# Mutating a nanobody against a DUF2325 protein

The target was a DUF2325 domain-containing protein from Bacillota: MSVVIIGGHDRMVCQYKQICRQHKCKVKVFTQMPSAFNKKIGTPDLVVLFTNTVSHKMVKCAVAEAKNKKIEIVRSHTSSQAALKEILEEKRR

The starting binder was a nanobody of 119 residues: EVQLVESGGGLVKPGGSLRLSCAASGFAVRDYRMFWFRQAPGKEREFVSAIRRSGILKYADSVKGRFTISRDNAKNSLYLQMNSLRAEDTAVYYCVTLIREGFIKNMYWGQGTLVTVSS

The site combined a target strand, I73 to S76, with nearby loops and helices, one of which carried the acidic E86 and E90. The binder's CDR3 loop paired with the strand through backbone hydrogen bonds, while CDR1 and part of the framework met the acidic helix.

The structures and the direction of each binding change were computed, and neither was confirmed by measurement. Numbering runs sequentially along each chain, without an antibody scheme. Each mutation was made in the working design, meaning the best binder so far.

## R52Q

The binder's R52, in CDR2, had no lasting contact with the target. With glutamine there, predicted engagement was comparable to the working design. Q52 only grazed the target's R93, probably too lightly to matter, and arginine stayed.

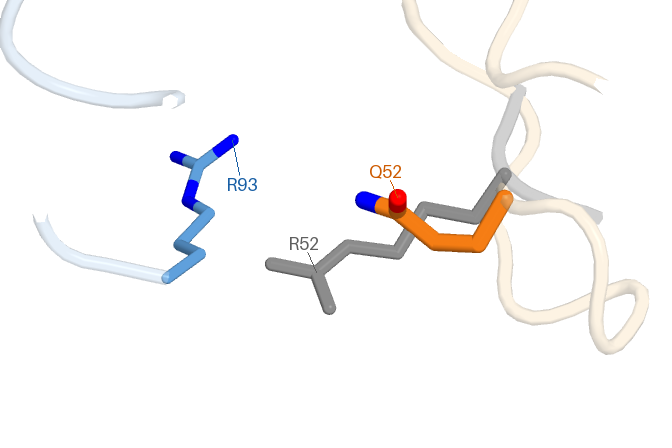
R52Q near target R93, with the old side chain in gray, the new one in orange and target residues in blue. Dashes in these pictures mark polar contacts in a single prediction; the discussion ignores those that don't recur across predictions.

## I104V

In CDR3, I104 rested against the target's V63, I73 and R75. Shortening it to valine left modelled binding about as it was. Valine reached the same residues, suggesting that isoleucine's extra carbon added little. The mutation was not kept.

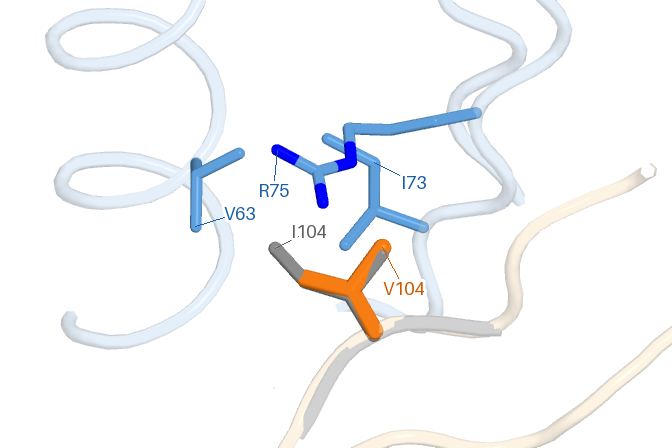
I104V with target V63, I73 and R75.

## M107L

M107 in CDR3 made a backbone hydrogen bond with the target's R75 and nestled among S76, A83, E86 and I87. Introducing leucine brought a predicted decline in binding. The mutant could not be placed reliably on the target, so a poor fit for the branched side chain is only a guess. Methionine stayed.

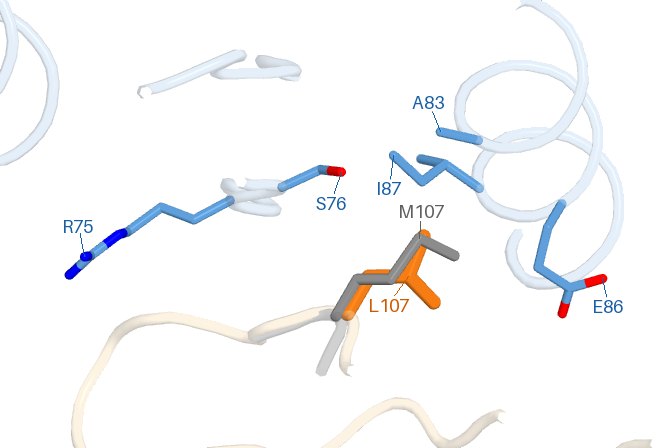
M107L with target R75, S76, A83, E86 and I87.

## L98F

L98, also in CDR3, leaned on the target's E90 alone. The computed call for L98F was that binding went up. Phenylalanine touched target V74, E86 and I87 as well as E90, so the larger ring probably filled space between strand and helix. The binder's R100 and K105 also gained salt bridges to target E72 and E90, respectively. L98F joined the working design.

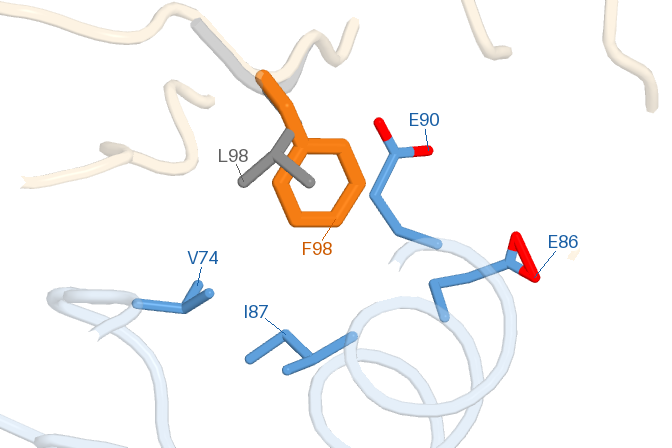
L98F with target V74, E86, I87 and E90.

## R52D

This mutation reversed the charge of the binder's R52, which still had no regular partner on the target. Predicted engagement improved, and R52D was carried forward. The contacts did not explain why: aspartate found no steady partner either, and a salt bridge from binder K58 to target E89 disappeared.

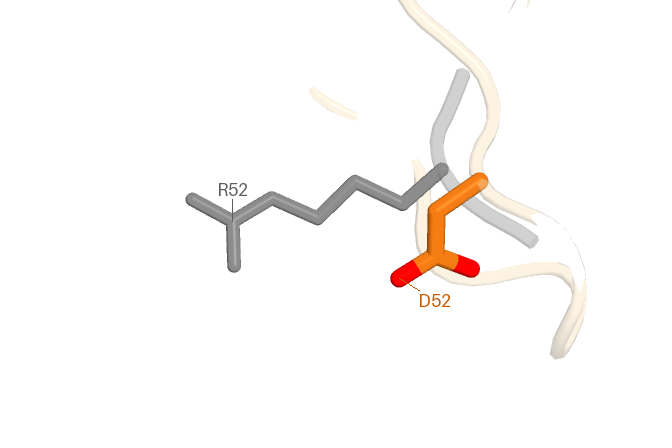
R52D, with no target residue close enough to draw.

## K105R

K105 in CDR3 paired its backbone with the target's I73 and R75, lay against V74 and formed a salt bridge with E90. Arginine weakened modelled binding. It preserved the strand contacts but lost the bridge, perhaps because its bulkier tip could not put the charge in the same place. Lysine was retained.

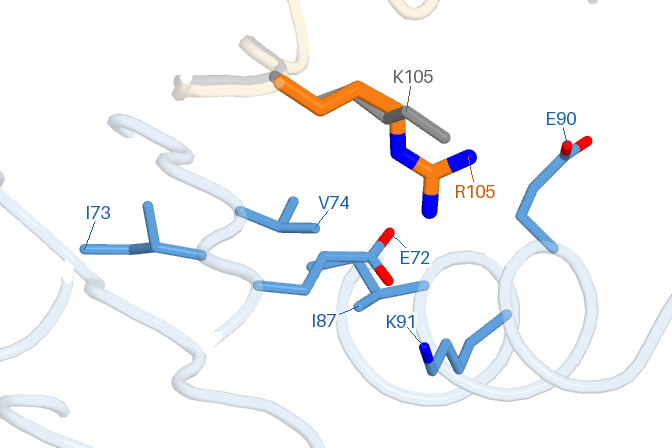
K105R with target E72, I73, V74, I87, E90 and K91.

## F35R

The ring of F35, in CDR1, sat against the target's E86. Putting arginine there gave a predicted improvement in binding. R35 kept that packing and formed salt bridges with target E86 and E90. Matching the acidic surface apparently outweighed both its closeness to the target's positive R93 and the loss of binder R33's bridge to E90. F35R entered the working design.

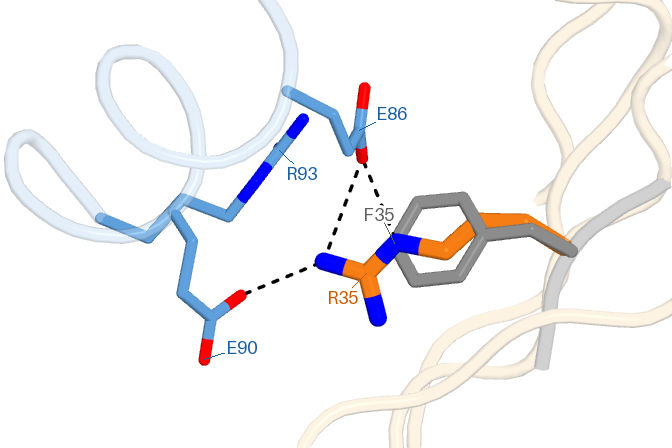
F35R with target E86, E90 and R93.

## F98Y

This mutant added a hydroxyl to the binder's F98, which touched target V74, E86, I87 and E90. Predicted binding was sharply down. Tyrosine kept those contacts and even hydrogen-bonded to the backbone of target E86 and I87, although binder W109 lost its hydrogen bond to target T78. Fitting a polar group into a snug space may have cost more than the new bonds repaid. F98 stayed.

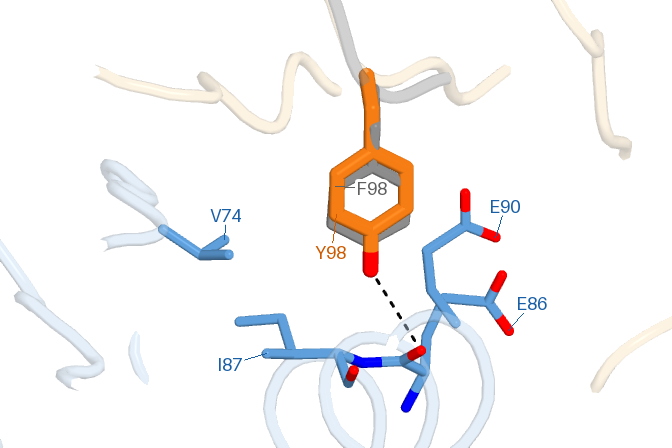
F98Y with target V74, E86, I87 and E90.

## I99V

Although it lay in CDR3, I99 made no consistent contact with the target. The valine mutant's computed engagement was similar to that of the working design. Valine also stayed clear of the target, which probably explains the indifference, and it was not adopted.

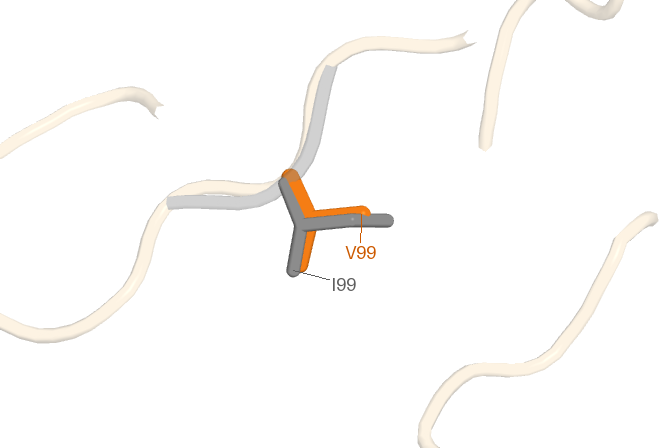
I99V, with no target residue near enough to show.

## M107D

Here aspartate replaced the binder's M107, whose side chain lay among target S76, A83, E86 and I87. The result was a steep decline in predicted binding. D107 held the backbone pairing and made hydrogen bonds to target H77, but lost touch with A83, E86 and I87. A short, charged group seemed a poor substitute for methionine's nonpolar reach, and the mutation was dropped.

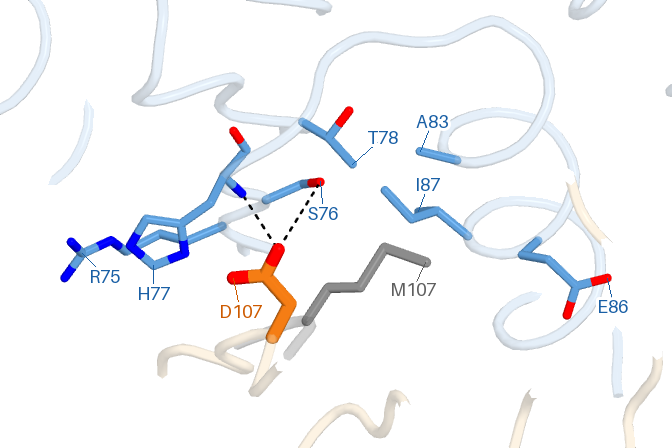
M107D with target R75, S76, H77, T78, A83, E86 and I87.

## F103P

F103 in CDR3 spread its ring over the target's A66, K67, K70 and I73. Proline weakened binding in the model. It merely brushed target I73, so lost packing was the likely cause, though proline's restricted backbone may have contributed. The working design kept phenylalanine.

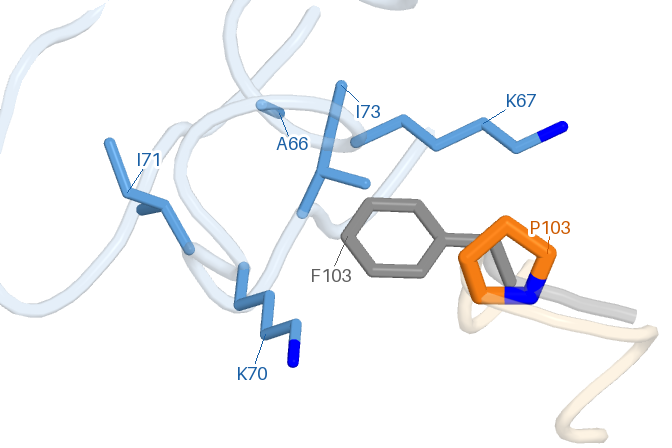
F103P with target A66, K67, K70, I71 and I73.

## M107T

This mutant put threonine in place of the binder's M107, which spanned the target's strand and acidic helix. The prediction was that binding fell a long way. T107 held on to target R75 and S76 but no longer met the helix, and binder W109 lost contact with target A83. Like aspartate, threonine was probably too short and polar. It was discarded.

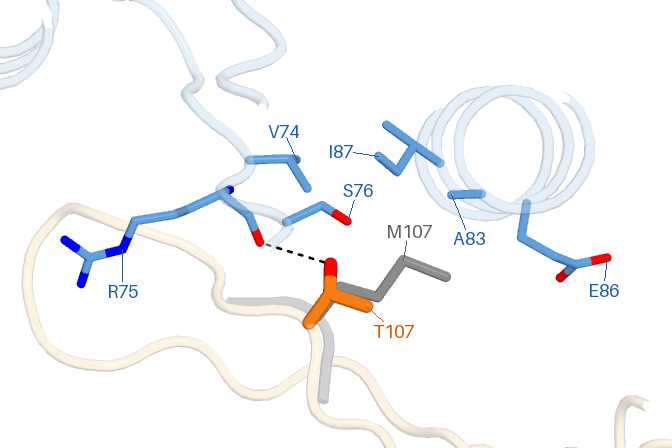
M107T with target V74, R75, S76, A83, E86 and I87.

## I56S

I56 in CDR2 had no persistent target contact. With serine, expected engagement was on a par with the working design. S56 made no steady contact either, and a new salt bridge between binder D52 and target R93 brought no evident benefit. Isoleucine remained.

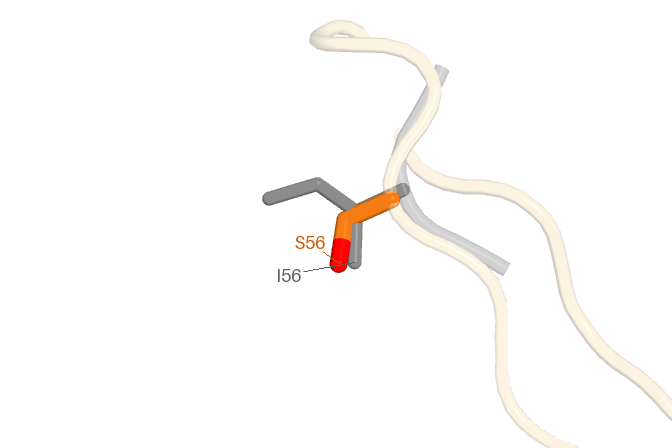
I56S, with no target residue within drawing range.

## M107W

Tryptophan put a much larger side chain where the binder's M107 met target S76, A83, E86 and I87. It greatly weakened predicted binding. W107 kept most of those contacts but missed A83, and binder F98 came away from target E86. Taken with the leucine, aspartate and threonine mutants, this suggested that the space suited a long, slim, flexible chain. Methionine stayed.

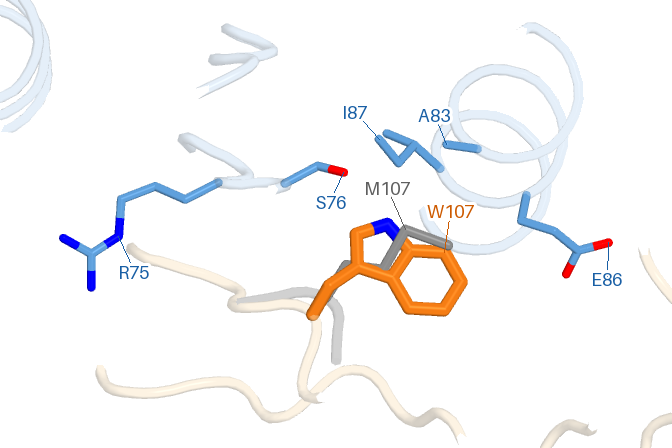
M107W with target R75, S76, A83, E86 and I87.

## F98V

The binder's F98 linked target V74 on the strand with E86, I87 and E90 on the helix. Introducing valine produced a large drop in computed binding. V98 made only glancing contact with V74, and binder K105 lost its bridge to target E90. Valine presumably left empty the space that the ring had filled, and it was not kept.

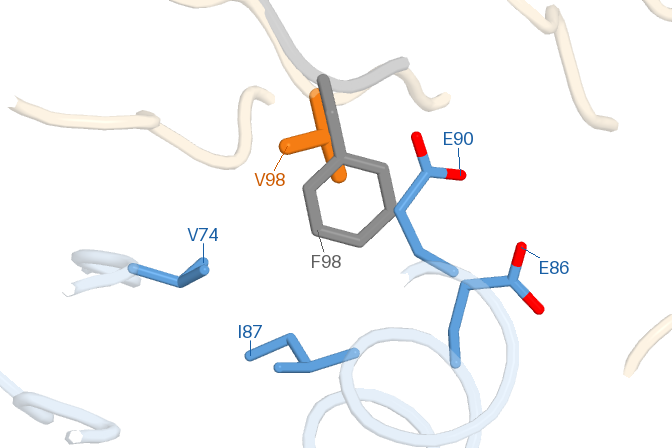
F98V with target V74, E86, I87 and E90.

## R35K

The binder's R35 formed salt bridges with both E86 and E90 on the target. With lysine, the predicted call was that binding went far down. K35 bridged only E86, and binder F37 lost contact with target A82. Binder R33 picked up E90, apparently without making up the loss. Arginine's broad, forked tip probably served the two carboxylates in a way that lysine's single amine could not, and R35 was retained.

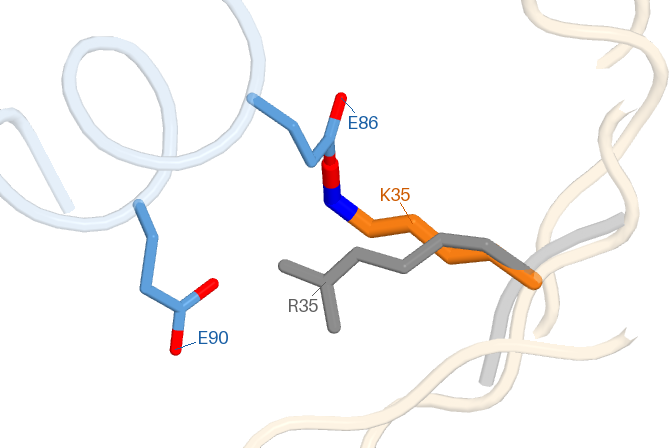
R35K with target E86 and E90.

## R33L

In the working design, R33 of CDR1 lay against the target's R93, putting two positive charges close together. With leucine, modelled engagement was much reduced. L33 still touched R93 and removed the like-charge pairing, so the contacts offered no clear explanation. Arginine may have contributed a looser attraction to target E86 and E90, which it had bridged in some other designs. It stayed.

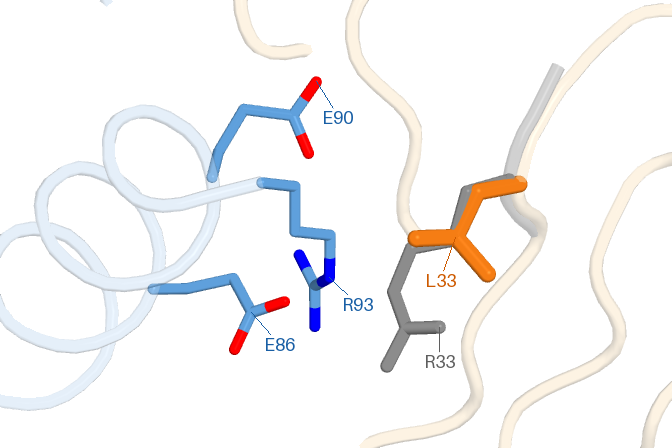
R33L with target E86, E90 and R93.

## The final design: F35R, R52D and L98F

The best design overall carried F35R, R52D and L98F: EVQLVESGGGLVKPGGSLRLSCAASGFAVRDYRMRWFRQAPGKEREFVSAIDRSGILKYADSVKGRFTISRDNAKNSLYLQMNSLRAEDTAVYYCVTFIREGFIKNMYWGQGTLVTVSS

It was predicted to bind far better than the starting nanobody, and its interface was modelled with confidence.

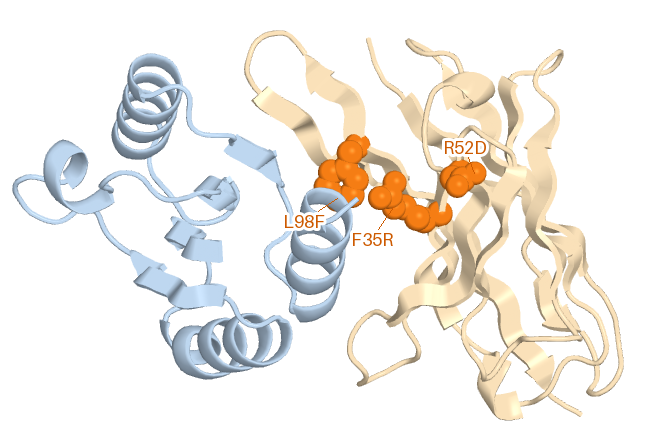
The final complex, with the target in pale blue, the binder in pale orange and the side chains changed by F35R, R52D and L98F as orange spheres.

## What this target wants from a binder

The predictions favored a CDR3 that paired with the target's strand through the backbones of K105 and M107, with closely fitting nonpolar side chains around it. That meant phenylalanine at binder position 98 and methionine at 107, both reaching from strand to acidic helix, plus a ring at 103. Either isoleucine or valine served at 104. Framework residues F37 and W109 added packing but were never varied.

Near the target's E86 and E90, the models preferred particular positive side chains: arginine at binder positions 33 and 35, and lysine at 105. Aspartate was favored at 52 for reasons the contacts did not reveal, while 56 and 99 tolerated the smaller residues tried.

The predictions argued against shrinking the binder's F98 or giving it a hydroxyl, against shorter, branched or bulky replacements for M107, and against proline at 103 or leucine at 33. They also warned against swapping lysine and arginine at 35 or 105, where the shape of the side chain seemed to matter along with its charge.